Student: Which surface of the target does this nanobody cover? The target is a bacterial protein with a polymerase nucleotidyl transferase domain.

Target sequence: MDKKSNNIIKKEHLDVVERYVQKLRGEGLPIEGVYIFGSTATGKRNEWSDIDTCIISSSFGDDRLSNRVFLMKRVEGISDLIEPHPLSPEDFKDRYNPLVSEIKKWGVKVA

Starting nanobody: QVQLVETGGGSVQAGDSLTLSCAASERISSFSLMGWYRQVPGKEREPVAALNVPAGSTNYADSVEGRFTISRDNAKNTMYLRMSSLKPEDTAVYYCAALGQDYYGKYRFYWGQGTQVTVSS

Predicted starting complex, target first:
């Protein structure tokens, strides 16, 4: 059974992501967009489903590991459920990137 | 301030169809998401159907997929939920919801006041 991108968002998830975004902005990260996507496959088990969150920032360079580590370290104190995905604005224009295609088709812009 | 008004609720028999409407005070194109949620007393409000406004894609809770259809009419600023093959377990207060920006540019959910749907055996 194919997983569907989750267009059905709980308010609790939006609140958590908003706090995360405020923390990132407060630390000086420029954010050009935030999308929630891709958590439907685990949503029926309980509240332990990941909240796949794409953070689009012009500060994210080519070092994908460093970008992810930066975001992962800042999940602490917000919610262990957040699974962040860093993209640059240029990455987000790449129509051949499967992650970008999923976000543009199913992702919900929340910032 | 965004306002959402649901209409179309009522009492029906199992197997019947019912269509809910949600009139929005702003253009639907301004929202990131519109959708329907429902709540049974004593339980948490649960998602039923969602429309990704920019992409046009739709998603449904497993319990209603194949029976419910979300749609919109941009000219009327109205979203719809067509509910077919209704079951007693569909009995709930149905809420229209939209995700969009407030006056300060912050994203938030806007909710209607709800409309009761009651499905009898």
């Amino acid at each position: 059974m194919d997983k569907k991108s989750n267009n059905i968002i709980k308010k609790e998830h939006l609140d958590v992501v908003e706090r995360y975004v405020q923390k990132l902005r407060g630390e000086g990260l420029p954010i050009e967009g935030v999308y929630i996507f891709g958590s439907t496959a685990t949503g029926k088990r309980n509240e332990w489903s990941d909240i796949d969150t794409c953070i689009i920032s012009s500060s994210f360079g080519d070092d994908r590991l460093s970008n992810r580590v930066f975001l992962m370290k800042r999940v602490e104190g917000i919610s262990d459920l957040i699974e962040p995905h860093p993209l640059s604005p240029e990455d987000f224009k790449d129509r051949y990137n499967p992650l970008v295609s999923e976000i543009k088709k199913w992702g919900v812009k929340v910032a | 301030q965004v306002q959402l008004v649901e209409t179309g609720g009522g009492s029906v028999q199992a197997g019947d169809s019912l269509t809910l409407s949600c009139a929005a005070s702003e253009r639907i194109s301004s929202f990131s998401l519109m959708g329907w949620y429902r709540q049974v007393p004593g339980k948490e409000r649960e998602p039923v159907a969602a429309l990704n406004v920019p992409a046009g894609s739709t998603n449904y809770a497993d319990s209603v997929e194949g029976r419910f259809t979300i749609s919109r009419d941009n000219a009327k600023n109205t979203m719809y939920l067509r509910m077919s093959s209704l079951k007693p377990e569909d009995t709930a207060v149905y809420y229209c919801a939209a995700l969009g920006q407030d006056y300060y540019g912050k994203y938030r959910f806007y909710w209607g006041q709800g409309t009761q749907v009651t499905v009898s055996s």

Tutor: The site joins a loop and helix near the target's N-terminus, around Ile8 to Glu18, with its last helix and strand, Lys104 to Ala111. The starting design has no reliable pose there. Numbering is sequential along each chain, with no antibody scheme. All structures and binding effects here are computed and would need testing in the laboratory.

Student: Take the claim that the S32D candidate binds better than the start. Agree or disagree?

Tutor: Disagree; it is predicted to bind worse. The change puts a negative charge in CDR1, but neither version settles into a pose, so contacts cannot explain the result.

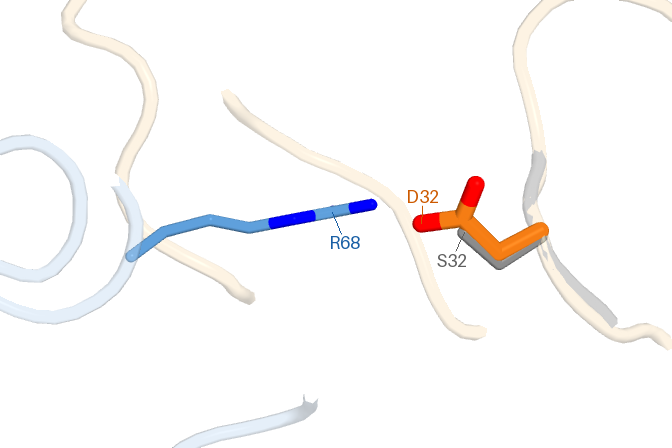
S32D near target Arg68, with the old binder laid onto the new pose, the old side chain gray, the new one orange and target residues blue. Only one of the repeated predictions is pictured each time, with dashes for its possible hydrogen bonds; the description keeps to bonds found in a majority of the models.

Student: Hypothetically, would S57T+T58I make binding worse or better?

Tutor: Better, by prediction, and this becomes the best design so far. A defined pose appears. In CDR2, Thr57 hydrogen-bonds to the backbone of target Lys105 and rests against Lys105 and Trp106, while Ile58 grazes target Lys4 and Trp106. The changes come together, so neither gets sole credit.

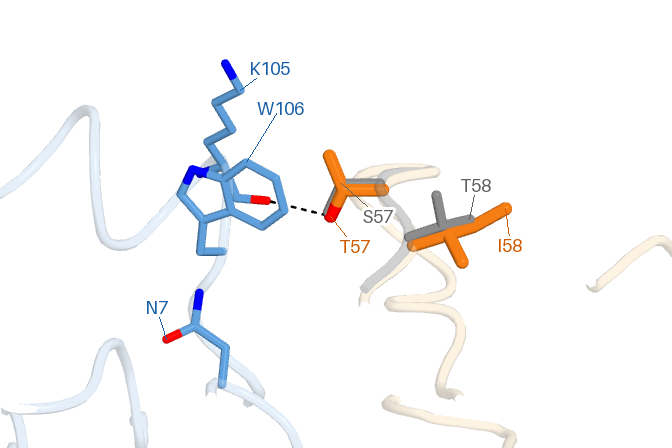
S57T+T58I with target Asn7, Lys105 and Trp106.

Student: Suppose L99E were present. Would this be a poorer binder?

Tutor: Yes, a far poorer one in the prediction. Leu99 in CDR3 lightly touches target Leu14, Val108, Lys109 and Val110; with glutamate there is no dependable pose. Burying a charge among mostly oily side chains is probably costly.

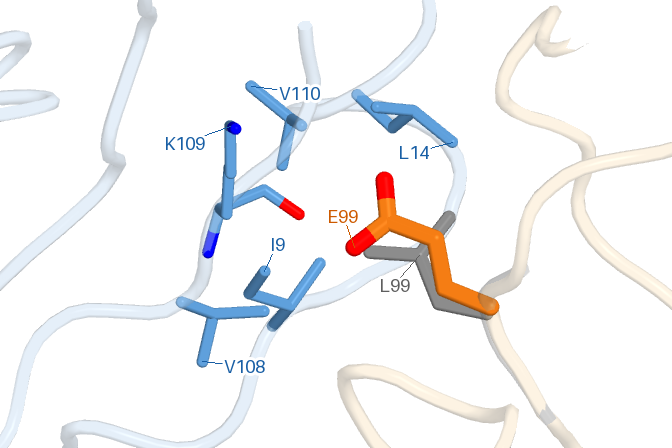
L99E laid onto the earlier pose, with target Leu14, Val108 and Val110.

Student: What is your best estimate: does N59T+L99P strengthen, weaken or preserve binding?

Tutor: It weakens it greatly, by this estimate, and the pose becomes uncertain. Asn59 in CDR2 lies against target Ile8 and Trp106, and threonine may fit there less well. Proline may distort the backbone at the base of CDR3. Either could be responsible.

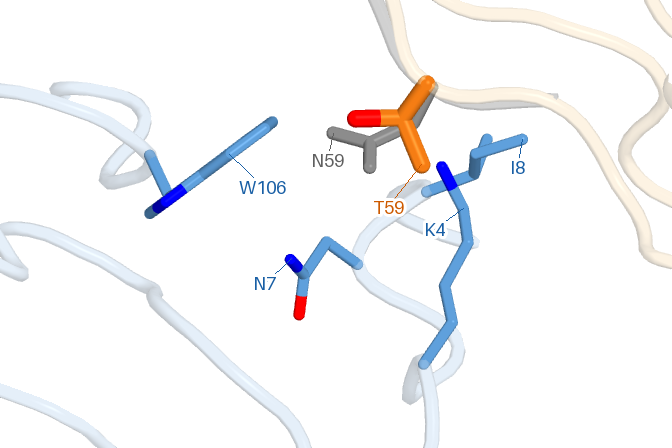
N59T laid onto the earlier pose, with target Asn7, Ile8 and Trp106.

Student: I claim S32H improves on the best design so far. Do you agree?

Tutor: I disagree; its computed binding is far worse. Ser32 hydrogen-bonds to the backbone of target Lys109, whereas histidine leaves no convincing pose. A ring may be too bulky so close to that strand.

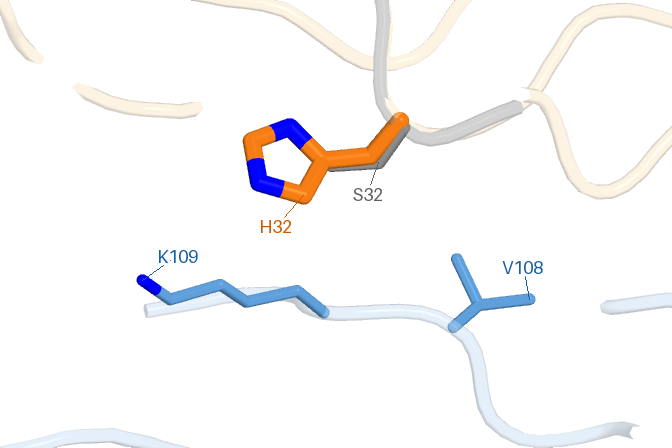
S32H laid onto the earlier pose, with target Val108 and Lys109.

Student: Would Y107W make it worse or better?

Tutor: Much worse, according to the model. The binder's Tyr107, in CDR3, lies across target Lys109, Val110 and Ala111. Tryptophan is also aromatic, yet no firm pose remains, so its larger double ring may not fit.

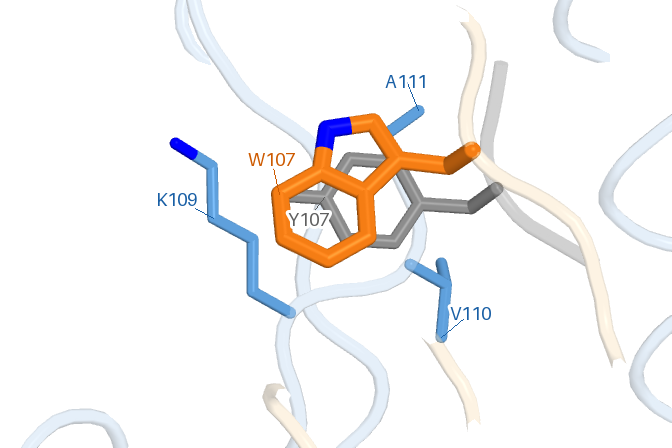
Y107W with target Lys109, Val110 and Ala111.

Student: Suppose it carried S32T+F109L. Would binding be poorer?

Tutor: Yes, it is predicted to be far poorer, with no trustworthy pose. This alters both the serine that bonds to the target's strand and Phe109 in CDR3, which sits against target Ile9, Lys11 and Leu14. This candidate cannot separate their effects.

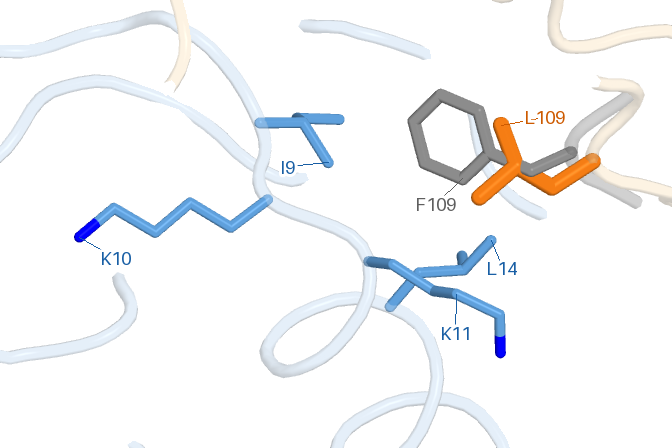
F109L laid onto the earlier pose, with target Ile9, Lys10, Lys11 and Leu14.

Student: Would you estimate that L33M strengthens, weakens or preserves binding?

Tutor: It strengthens it, by this estimate, and is carried forward. Leu33 in CDR1 presses on target Val108, while the more flexible methionine only brushes it. The contacts don't explain the gain.

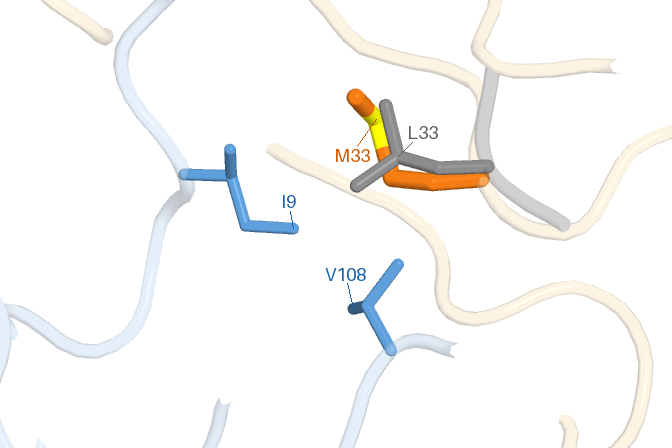
L33M with target Ile9 and Val108.

Student: My next claim is that L99V makes a better binder. Agree or disagree?

Tutor: Agree; predicted binding is far better, making this the best design so far. Leucine only skims target Ile9, Leu14 and Val108 to Val110, whereas valine fits snugly against Leu14 and Val108. The binder's Met33 now also packs against target Ile9 and Val108. A shorter nonpolar side chain seems to let the surfaces settle together.

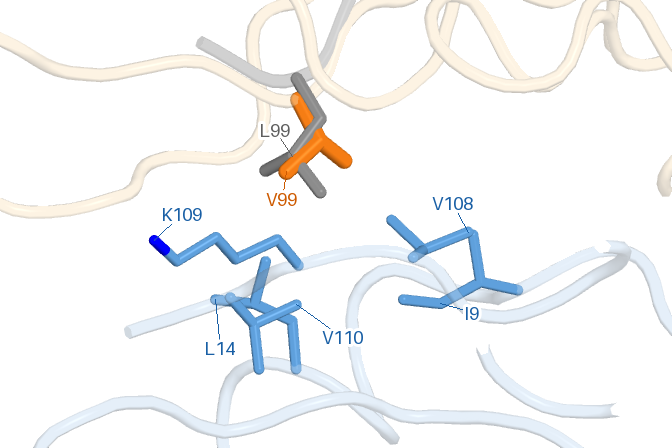
L99V with target Ile9, Leu14, Val108 and Val110.

Student: Hypothetically, is Y107L worse or better?

Tutor: Far worse, in the model. Tyrosine's contacts with target Lys109, Val110 and Ala111 give way to an unresolved pose. Being hydrophobic is apparently not enough, and the flat ring or its hydroxyl may matter.

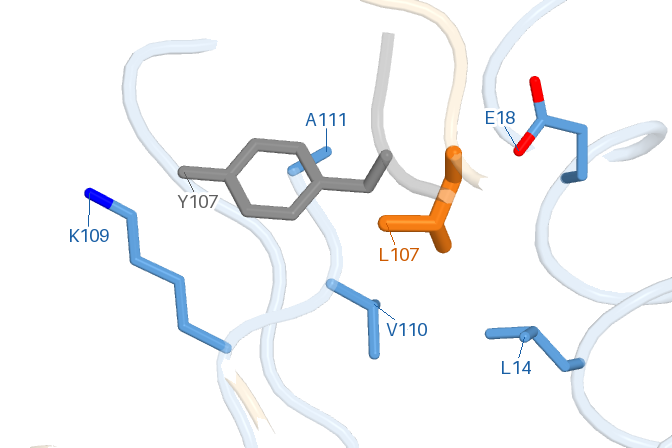
Y107L with target Glu18, Lys109, Val110 and Ala111.

Student: If T57D were present, would the binder be poorer?

Tutor: Yes, a poorer one is predicted. Aspartate gains a salt bridge to target Lys105 but gives up threonine's backbone hydrogen bond and its packing against Lys105 and Trp106. A charge pair that competes with water probably cannot repay those losses.

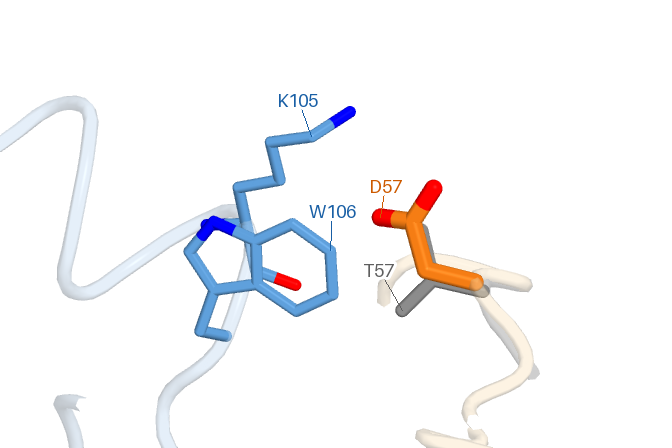
T57D with target Lys105 and Trp106.

Student: What is your estimate for F109L alone: stronger, weaker or unchanged?

Tutor: Much weaker, by this estimate. The binder's Phe109 now covers target Lys10, Lys11 and Leu14. Leucine keeps the lysines but misses Leu14, and the binder's Val99 loses its packing there too. The ring seems to complete a hydrophobic cluster around that target leucine.

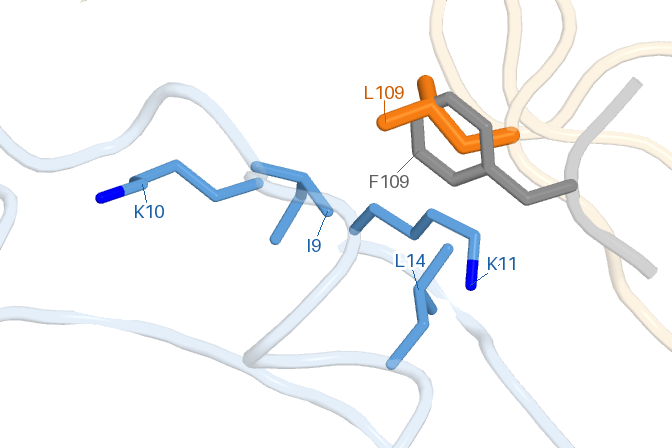
F109L with target Lys10, Lys11 and Leu14.

Student: Consider the claim that T57G binds better. Do you agree?

Tutor: No; it is expected to bind worse. Glycine loses the hydrogen bond and makes only faint contact with target Lys105 and Trp106. Together with aspartate, this suggests that threonine's pairing of a hydroxyl and a methyl group suits the spot.

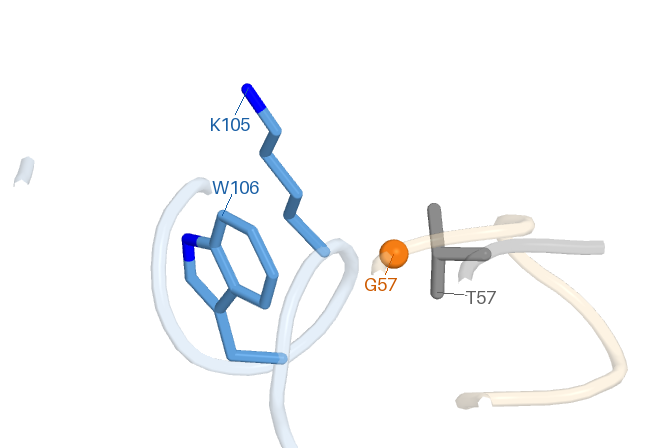
T57G with target Lys105 and Trp106.

Student: Would Y107V leave binding worse or better?

Tutor: Worse, as computed. Valine keeps target Val110 but no longer packs against Lys109 or Ala111, and the binder's Ser32 loses its packing on Lys109. Tyrosine appears to span this strand better than any replacement tried, though the contacts don't show why valine retains a pose when leucine does not.

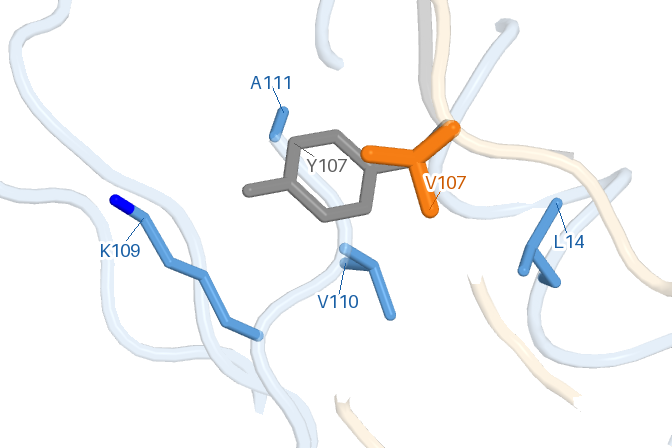
Y107V with target Lys109, Val110 and Ala111.

Student: Suppose we had F109W. Would that be a poorer binder?

Tutor: Yes, far poorer by prediction. Tryptophan holds target Lys11 and Leu14 but drops Lys10. The binder's Met33 also loses its packing on target Ile9, as does its Val99 on target Val108. The bigger ring may push the neighboring contacts apart.

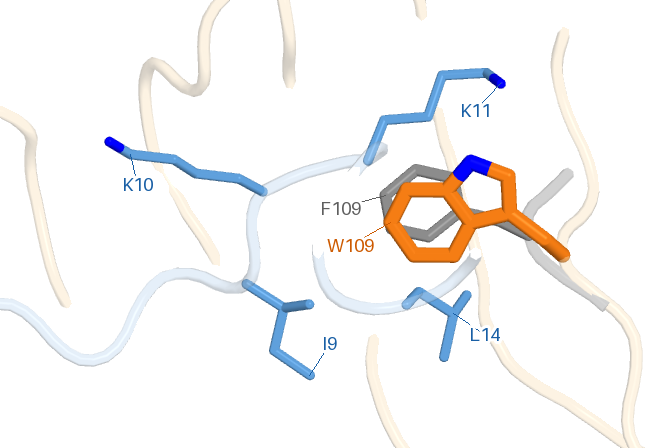
F109W with target Ile9, Lys10, Lys11 and Leu14.

Student: By your best estimate, does V99T strengthen, weaken or preserve binding?

Tutor: It weakens it sharply, by this estimate, leaving no clear pose. Threonine has nearly valine's shape but swaps a methyl for a hydroxyl. Against target Leu14 and Val108, that polar group would probably lose water without finding a partner.

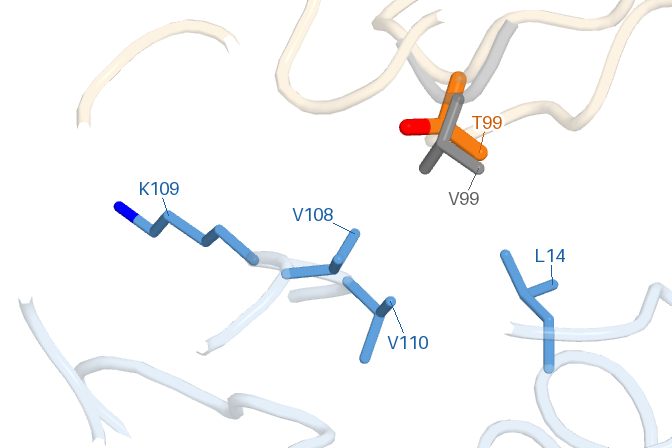
V99T laid onto the earlier pose, with target Leu14 and Val108.

Student: Here is a claim: A55V beats the best design so far. Agree or disagree?

Tutor: Disagree; modelled binding is worse. Both alanine and valine at this CDR2 position rest on target Lys105, and the candidate even gains a salt bridge from binder Glu65 to target Lys4. The contacts leave the decline unexplained.

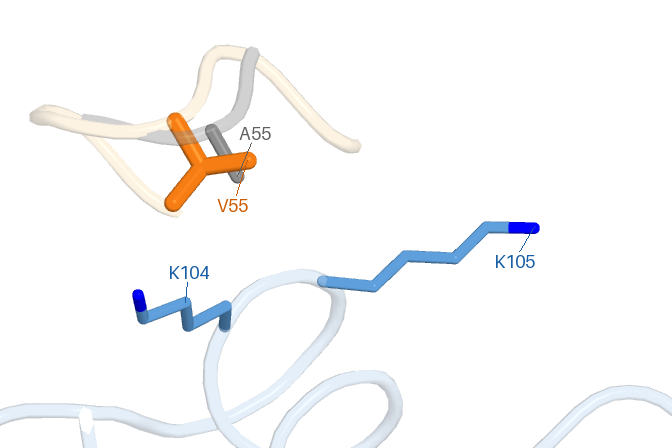
A55V with target Lys104 and Lys105.

Student: Hypothetically, would S32W+F109G be worse or better?

Tutor: Far worse in the prediction, with no stable placement. Tryptophan may crowd the spot where Ser32 bonds to and lies against target Lys109, while glycine removes the ring covering target Lys10, Lys11 and Leu14. The blame cannot be divided between them.

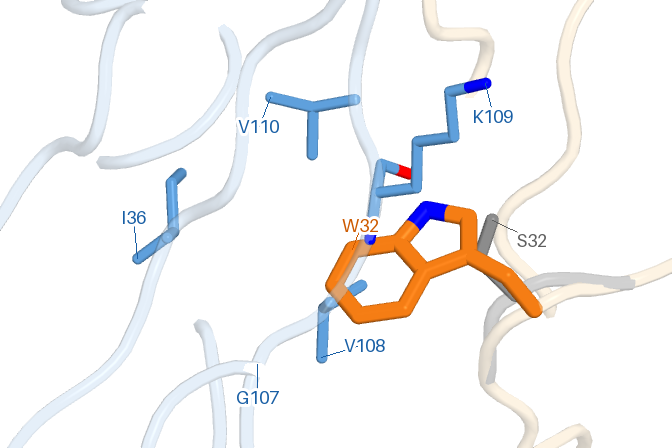
S32W laid onto the earlier pose, with target Gly107, Val108, Lys109 and Val110.

Student: Which design comes out best overall?

Tutor: The one carrying L33M+S57T+T58I+L99V, which has a well-defined modelled interface and is predicted to bind far better than the start.

Its sequence is: QVQLVETGGGSVQAGDSLTLSCAASERISSFSMMGWYRQVPGKEREPVAALNVPAGTINYADSVEGRFTISRDNAKNTMYLRMSSLKPEDTAVYYCAAVGQDYYGKYRFYWGQGTQVTVSS

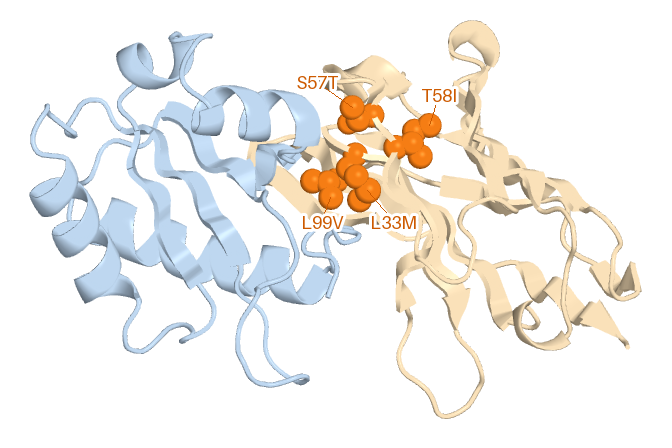
The final complex, with the target pale blue, the binder pale orange and side chains that differ from the start as orange spheres.

Student: So what does this target want from a binder?

Tutor: The predictions favor closely fitted nonpolar side chains over target Ile9, Leu14 and Val108, supplied by the binder's Met33, Val99 and Phe109. Along the target's last strand, they favor serine at binder position 32 for a backbone hydrogen bond and tyrosine at 107 for packing. Beside target Lys105 and Trp106, they favor threonine at binder position 57 and a small alanine at 55.

The binder's Tyr37, Pro47, Ala50 and Asn59 also surround target Ile8. Its Tyr37, Asn52 and Tyr60 add hydrogen bonds, and its Lys106 pairs with target Glu18, though none of these is tested alone.

The predictions argue against polarity at binder position 99, bulk at 32, and swapping the rings at 107 and 109 for either larger rings or aliphatic side chains. They also disfavor trading Thr57's close fit for a salt bridge.